The target is the bacterial ECF RNA polymerase sigma factor SigW.

Target sequence: MIDEFVQGIQGLNTRSDTELVQRAKEGDAGAFEMLYARYHPRVYRLLYGMLGNRDDAVDLTQEVFVRAWIELPRLQIEKTLYGWLRRTAINLGIDHLRRSQLVRFQSLDTPFDDEEGEPLEWQIPDETQDVQAAVELNELQECLHRALQQLSAIHRVVVVLHYIEEVPVEEIAQQLSIPVGTVKSRLARAREALRRHLEPLLNKGNEEHDMY

Starting minibinder sequence: MEEEEELIEEALELSRAFKKLLGDGDDDDDDDDEDKELAAKLEARFTKAIYKYLKEIKKRKKR

Here is the predicted structure of the unmutated complex.
């Protein structure tokens, strides 16, 4: 069953990025639209994870792809197109955080918009079967996203980059212009904070059987 | 469709990321056993939720 899902994803990506990128470099807007559709969800998720704000993530995702369209004819893609998109998104996200004065990278500001809010409201709407399955998966994802949002921006950024986007610590340090040791210490503190947030959520509430 | 696949893809990504995050703690303390248990609980909840959702999608596509 999970194998079936993997095959479906591979089928969606039957055309090589190389061909689409070459056509887009030559000004083929249709090829670029296909690249956009392929990578937009990942770029959006990266920016949403970094920023914790849907509208900002939407805006910056669009800017990433506008820059991609403008710069693609000159771009040497030495690795993958997503590698370039990711680096651009990281740079734009960092610049956005600095301009909003949410992150000074030495001392921490409170999360954006600073409302105490949050009770993350896991109000389960209804118990219809189809809605229930989607709601359970979405609620688990929302729980993890809310745990990330409880982190300060300087800790959230390094967690998202290192654990979700799998960026090596040395590259994160270069991108953020901070020492490697600072990245490592922020990761360690973020890990402790996330563990403490997650422990009561996973140990309380609904208990589960094994699936077997 | 595309929304369903995106939800599953993100779920797999988050499950792997947090399993690694919880496993990266220092392995010398009493916390090591608690971290392993917490990671296993998280992975089990994701696995169960993803499996249920995949079965739901498969039923709909057969119709």
């Amino acid at each position: 069953m999970i194998d079936e899902f993997v095959q479906g994803i591979q089928g969606l990506n039957t055309r090589s990025d190389t061909e689409l990128v070459q056509r887009a470099k030559e000004g083929d807007a249709g090829a670029f639209e296909m690249l956009y559709a392929r990578y937009h969800p990942r770029v959006y998720r990266l920016l949403y994870g970094m920023l914790g704000n849907r509208d900002d993530a939407v805006d910056l995702t669009q800017e990433v792809f506008v820059r991609a369209w403008i710069e693609l004819p000159r771009l040497q893609i030495e690795k993958t197109l997503y590698g370039w998109l990711r680096r651009t998104a990281i740079n734009l996200g960092i610049d956005h955080l600095r301009r909003s004065q949410l992150v000074r990278f030495q001392s921490l500001d409170t999360p954006f918009d600073d409302e105490e809010g949050e009770p993350l409201e896991w109000q389960i709407p209804d118990e219809t079967q189809d809605v229930q399955a989607a709601v359970e998966l979405n609620e688990l994802q929302e729980c993890l996203h809310r745990a990330l949002q409880q982190l300060s921006a300087i800790h959230r950024v390094v967690v998202v980059l290192h654990y979700i986007e799998e960026v090596p610590v040395e590259e994160i340090a270069q991108q953020l212009s901070i020492p490697v040791g600072t990245v490592k210490s922020r990761l360690a503190r973020a890990r402790e904070a996330l563990r403490r947030h997650l422990e009561p959520l996973l140990n309380k509430g609904n208990e589960e059987h094994d699936m077997y | 469709m595309e929304e369903e696949e995106e939800l599953i893809e993100e779920a797999l990504e988050l499950s792997r990321a947090f399993k690694k995050l919880l496993g990266d703690g220092d392995d010398d303390d009493d916390d090591d056993d608690e971290d392993k248990e917490l990671a296993a609980k998280l992975e089990a909840r994701f696995t169960k939720a993803i499996y249920k959702y995949l079965k739901e999608i498969k039923k709909r596509k057969k119709r």

All structures and binding outcomes described here come from computation, not from experiment.

The first design carried K59R, at a position in binder helix 2 where lysine made no lasting contact with the target. The substitution was predicted to be neutral, and the starting sequence remained the baseline. Arginine found no partner either, so exchanging two positive side chains away from the interface probably changed little.

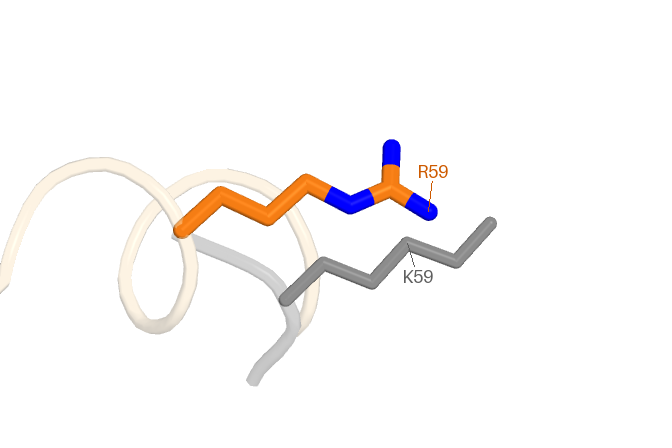
K59R is shown with the old side chain gray and the new one orange; target residues, blue in other close-ups, are too distant to appear. Here and below, any dashes link polar atoms that lie close in one sampled model; a bond that most other predictions lack is treated as absent in the text.

The next design combined E9L/E10Y/E34L/K59R. Binder E9 had grazed target R42 and R45, E10 had rested on target R45 and hydrogen-bonded to H145, E34 had just reached target R195, and K59 had no partner. Predicted affinity increased, and all four substitutions entered the baseline. L9 met target V6 and I9, while Y10 kept the contacts of the glutamate and added target Q141. L34 and R59 made no stable contact in this model. The added nonpolar and aromatic surface on helix 1 was the likeliest source of the gain, although the individual contributions could not be separated.

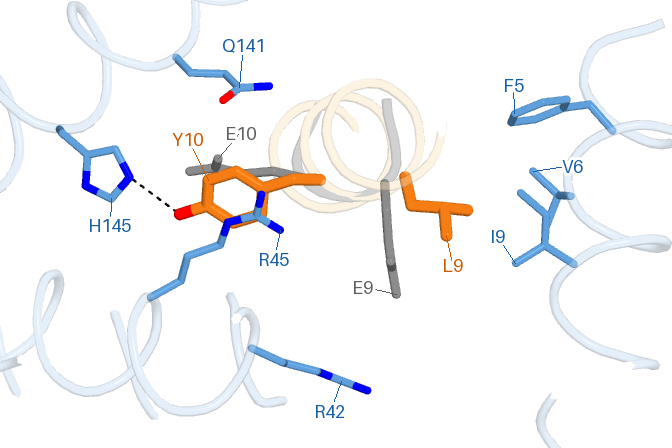
E10Y and E9L are shown with target F5, V6, I9, R42, R45, Q141 and H145.

I8A shortened a helix 1 side chain that lay against target F5. This design scored above the baseline and replaced it. Alanine still touched F5, and other binder residues found new partners: E4 met target A134, L7 shifted from target A134 to N138, and Y10 reached target Y48. The smaller side chain may have let the helix settle more comfortably, outweighing a lost backbone hydrogen bond to target Q141 and a lost salt bridge to target R42.

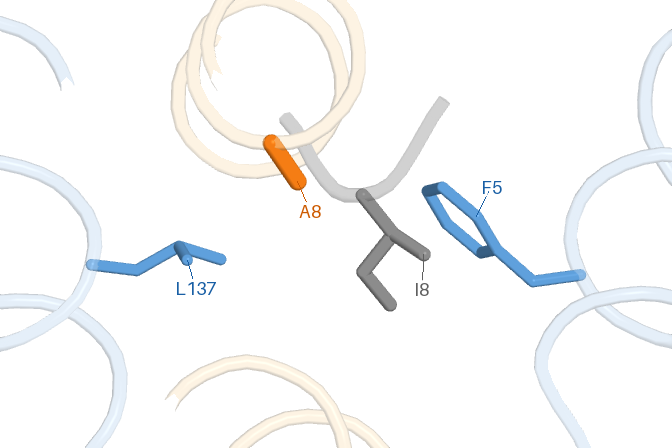
I8A is shown beside target F5 and L137.

E4I placed a branched hydrophobic residue near the start of helix 1, where glutamate had touched target A134. Predicted affinity decreased sharply, and the substitution was dropped. Isoleucine lay against target E127 and T128 instead, while binder Y10 lost target Y48, E13 lost its salt bridge to target R45, and L14 lost target H145. A change at the end of the helix may thus have disturbed its seating farther along.

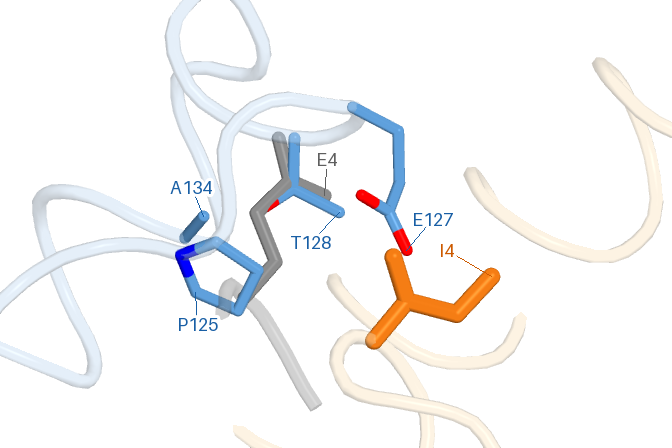
E4I is shown with target P125, E127, T128 and A134.

In helix 2, K48M replaced a lysine that formed a salt bridge with target D126. The design was expected to be a much weaker binder and was set aside. Methionine, similar in length but uncharged, had no consistent partner. Losing the charge near an acidic residue was a plausible cause, though binder contacts with target Y48, A134 and L144 also disappeared.

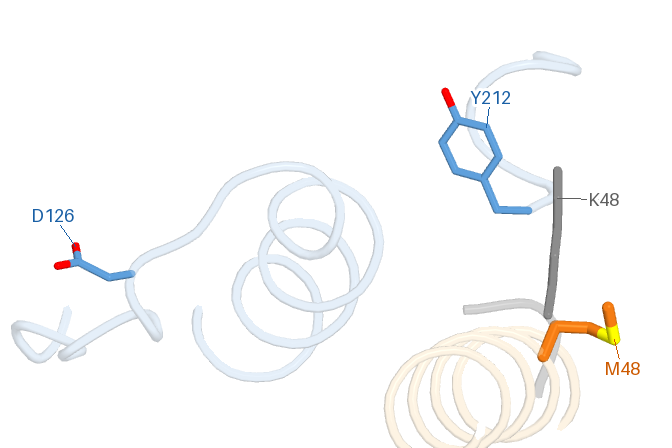
K48M is shown with target D126 and Y212.

E5D/Y10F/F46K/A49V altered both helices. Binder E5 had touched target F5, and Y10 had sat among target R45, Y48, Q141 and H145, hydrogen-bonding to the histidine. Binder F46 had covered target L137 and L140, with A49 also against L137. The combination scored far below the baseline and could not be placed reliably on the target. Phenylalanine lacks the hydroxyl of tyrosine, and lysine would bring a charge against two leucines; either might have contributed.

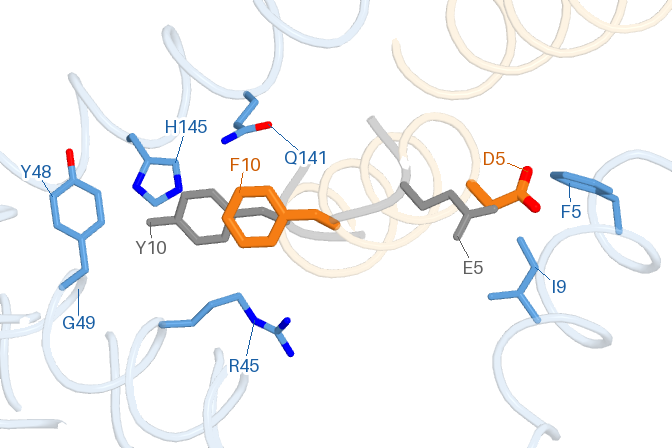
Y10F and E5D are shown near target F5, R45, Y48, Q141 and H145.

Another design introduced K20Q/Y51K/K52F/Y53F. Binder K20 and K52 had formed salt bridges with target E166 and E136, respectively, while Y51 had touched target M1 and I2, and Y53 target A133, A134 and L137. The set was predicted to be deleterious and was not kept. Q20 still touched target Y163 and F52 target A133, but both salt bridges were gone, and K51 retained only target I2. Because F53 preserved the packing of the tyrosine, the other three substitutions seemed the likelier causes.

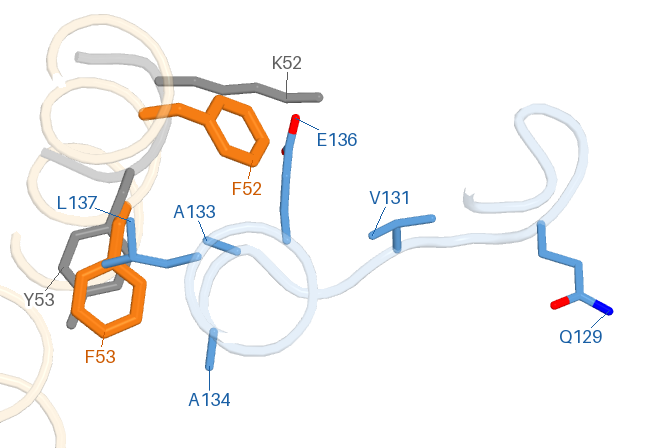
Y53F and K52F are shown with target A133, A134, E136 and L137.

A11V enlarged a small helix 1 residue that faced target L137 and Q141. It was expected to reduce affinity, so alanine stayed. Valine reached the same partners, while binder L21 lost its backbone hydrogen bond to target R191 and L42 lost target L144. The site probably had little room for a branched side chain, and valine also favors helices less than alanine does.

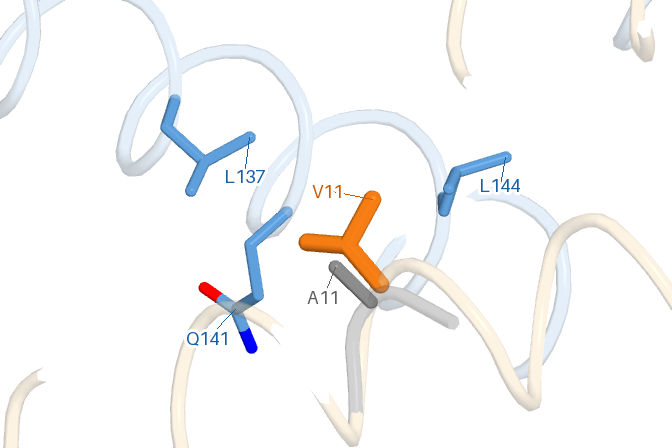
A11V is shown against target L137, Q141 and L144.

L22F put an aromatic ring where leucine had only brushed target R191 and L198. The design scored about level with the baseline, which was retained. Phenylalanine packed against target R191, L194, R195 and L198, but earlier in helix 1 the contacts with target A134 and Y48 and the salt bridge from binder E13 were lost. Local gains may have been offset by these distant changes.

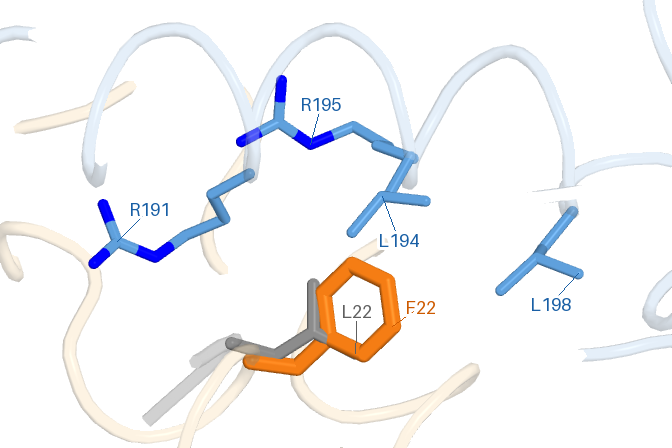
L22F is shown among target R191, L194, R195 and L198.

L7F/R45E/I50E/K52F changed four interface residues. Binder L7 had touched target N138 and Q141, and binder R45 target W122 and D126. I50 had lain against target I2 and L137, and K52 had paired with target E136. Predicted affinity decreased greatly, and no dependable binding arrangement emerged. Possible reasons included a negative charge near target D126, another on a hydrophobic patch, and the missing lysine, but their effects could not be told apart.

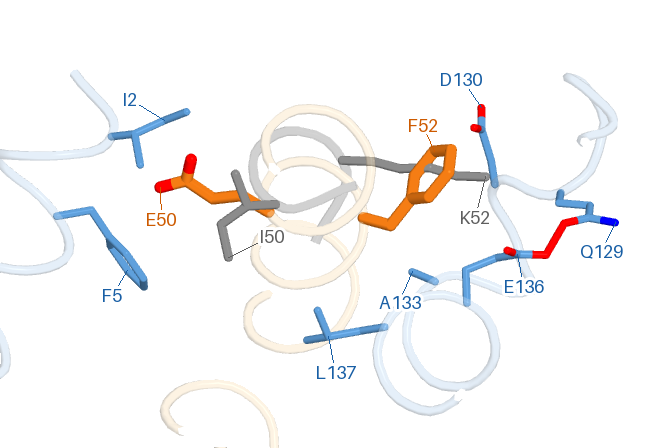
K52F and I50E are shown with target I2, F5, A133, E136 and L137.

L12Y replaced a helix 1 leucine in marginal contact with target V6. Predicted affinity was essentially unchanged, and the substitution was not carried forward. Tyrosine reached target I2 and V6, and new salt bridges formed elsewhere, while the one between binder K48 and target D126 disappeared. These changes may have balanced, which suggested that losing this bridge need not be as costly as K48M had implied.

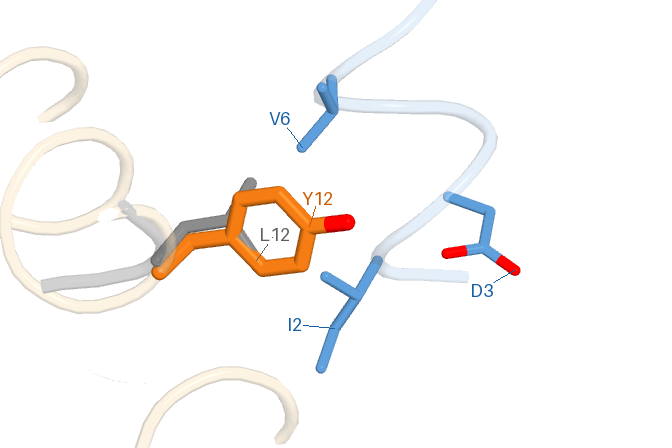
L12Y is shown beside target I2, D3 and V6.

D31W exchanged a helix 2 aspartate that both touched target R195 and formed a salt bridge with it. This design scored below the baseline and was discarded. Tryptophan still lay against the arginine but could not offer an opposite charge. The comparison suggested that charge pairing served this position better than a large aromatic surface.

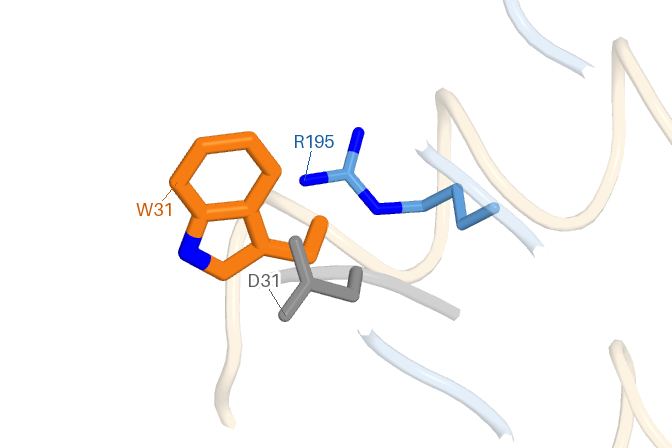
D31W is shown with target R195.

E37K reversed the charge of a binder residue that scarcely reached target N203. The reversal was predicted to be neutral, leaving the baseline in place. Lysine made no persistent contact, consistent with a peripheral position that tolerates either charge. The salt bridge from binder K48 again vanished without an evident penalty, while binder E6 gained one with target R45.

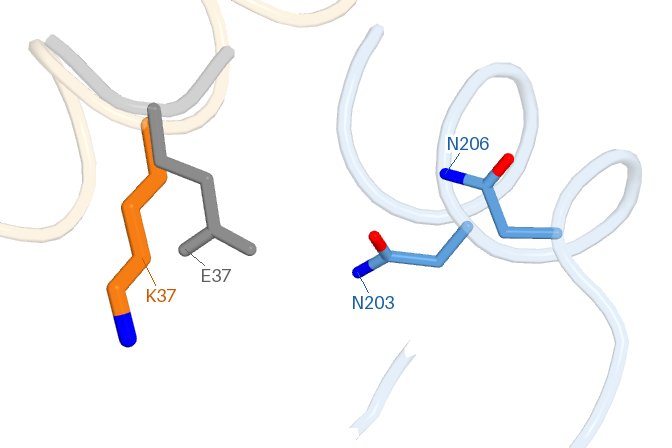
E37K is shown near target N203 and N206.

Y10Q/D24T/L34R/R45F came next. Binder Y10 and D24 had hydrogen-bonded to target H145 and Y163, respectively; L34 in the baseline lay against target R195 and E199, and binder R45 against target W122 and D126. The design was expected to bind far more weakly, and its position on the target was uncertain. Removing the ring at position 10 and shortening the polar reach at position 24 could have loosened helix 1 at two points, although the helix 2 substitutions may have mattered as much.

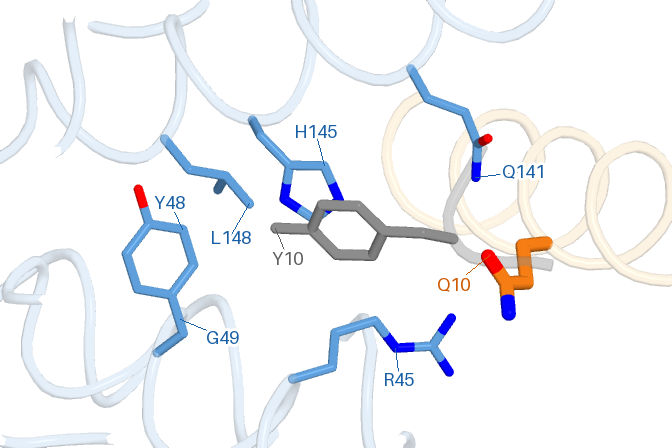
Y10Q is shown with target R45, Y48, G49, Q141, H145 and L148.

In L9K/Y10K/K48Q/I50P, the replaced binder residues were L9, which touched target I9 and R45; Y10, seated between target R45 and H145; K48, paired with target D126; and I50, against target I2 and L137. The combination was predicted to be strongly deleterious and gave no trustworthy model of the complex. Two lysines near target R45 might have been repelled, and proline, which lacks a backbone amide hydrogen, could have distorted helix 2.

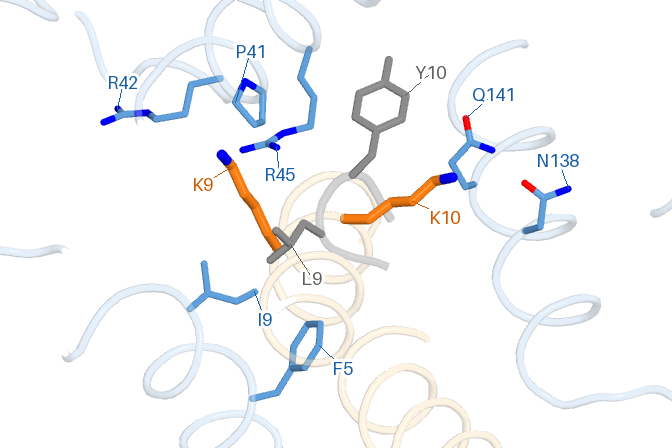
Y10K and L9K are overlaid on the baseline pose, with target I9, P41, R42, R45, N138 and Q141.

E37K/R45E/F46H/K52F was confined to helix 2. Binder E37 had skimmed target N203, R45 had touched target W122 and D126, F46 had covered target L137 and L140, and K52 had paired with target E136. The design scored below the baseline and was not adopted. K37 now met target L202 and E45 target L140, but H46 held no regular contact, and F52 touched target A133 and E136 without a salt bridge. Since E37K alone had been neutral, the lost hydrophobic packing and positive charges at the other positions were the more probable explanation.

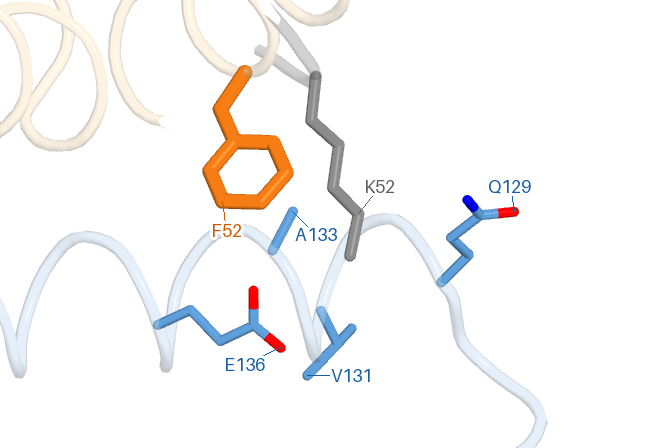
K52F is shown with target Q129, V131, A133 and E136.

L12I/R45E/I50Q/L54K replaced binder L12, which lightly touched target V6; R45, against target W122 and D126; I50, against target I2 and L137; and L54, against target M1, I2 and F5. The set was expected to reduce affinity, and the baseline stood. I12 packed against target F5 and V6, but E45 and Q50 made only glancing contacts, and K54 kept only target F5. Polar side chains probably covered the hydrophobic N-terminal region of the target less well, and the charge reversal may have added to the cost.

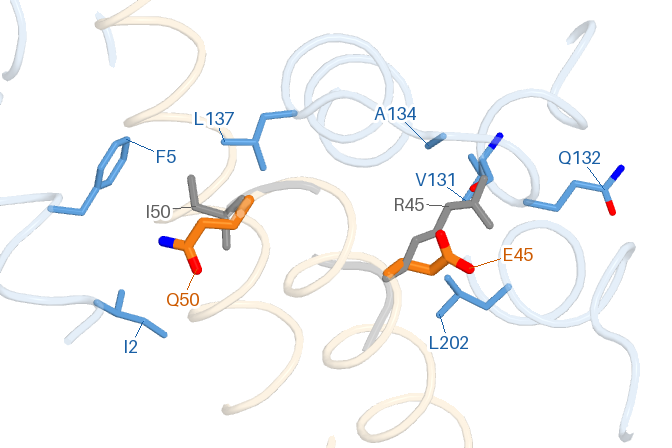
R45E and I50Q are shown with target I2, F5, A134, L137 and L202.

The best design overall carried I8A/E9L/E10Y/E34L/K59R. It scored far above the starting binder, and its interface was predicted with confidence.

Final sequence: MEEEEELALYALELSRAFKKLLGDGDDDDDDDDLDKELAAKLEARFTKAIYKYLKEIKRRKKR

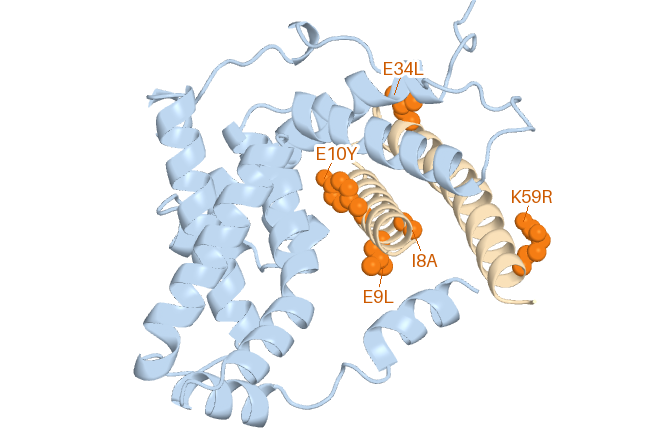
The whole final complex is shown with the target pale blue, the binder pale orange, and side chains that differ from the start as orange spheres.

Taken together, the predictions favored a helix 1 that mixes small and large side chains. Alanine was preferred to isoleucine at binder position 8, against target F5, and to valine at position 11, against target L137 and Q141. Leucine at 9 and tyrosine at 10 arrived together in an improved design, with the tyrosine packing among target R45, Y48 and Q141 and hydrogen-bonding to H145. Every design that replaced this tyrosine scored far lower, though each carried other substitutions. Binder L14, F18 and L21 continued the modelled hydrophobic face across target L144, L148, Y163 and L194, but were never varied.

On helix 2, the predictions favored hydrophobic residues at binder positions 46, 50, 51 and 54, covering target L137, L140 and the patch formed by M1, I2 and F5, although this evidence came only from combined substitutions. Around that core, they favored complementary charges: binder D31 opposite target R195, R45 and K48 near target D126, K52 opposite target E136 and, on helix 1, K20 opposite target E166. Of these, only D31 and K48 were tested singly.

The changes to avoid, by the same predictions, were isoleucine in place of binder E4, branched side chains at the two alanine sites, polar residues or proline on the hydrophobic face, and removal of paired charges. Larger rings at binder positions 12 and 22 added local contacts without raising predicted affinity, and positions 37 and 59 were indifferent to the substitutions tried.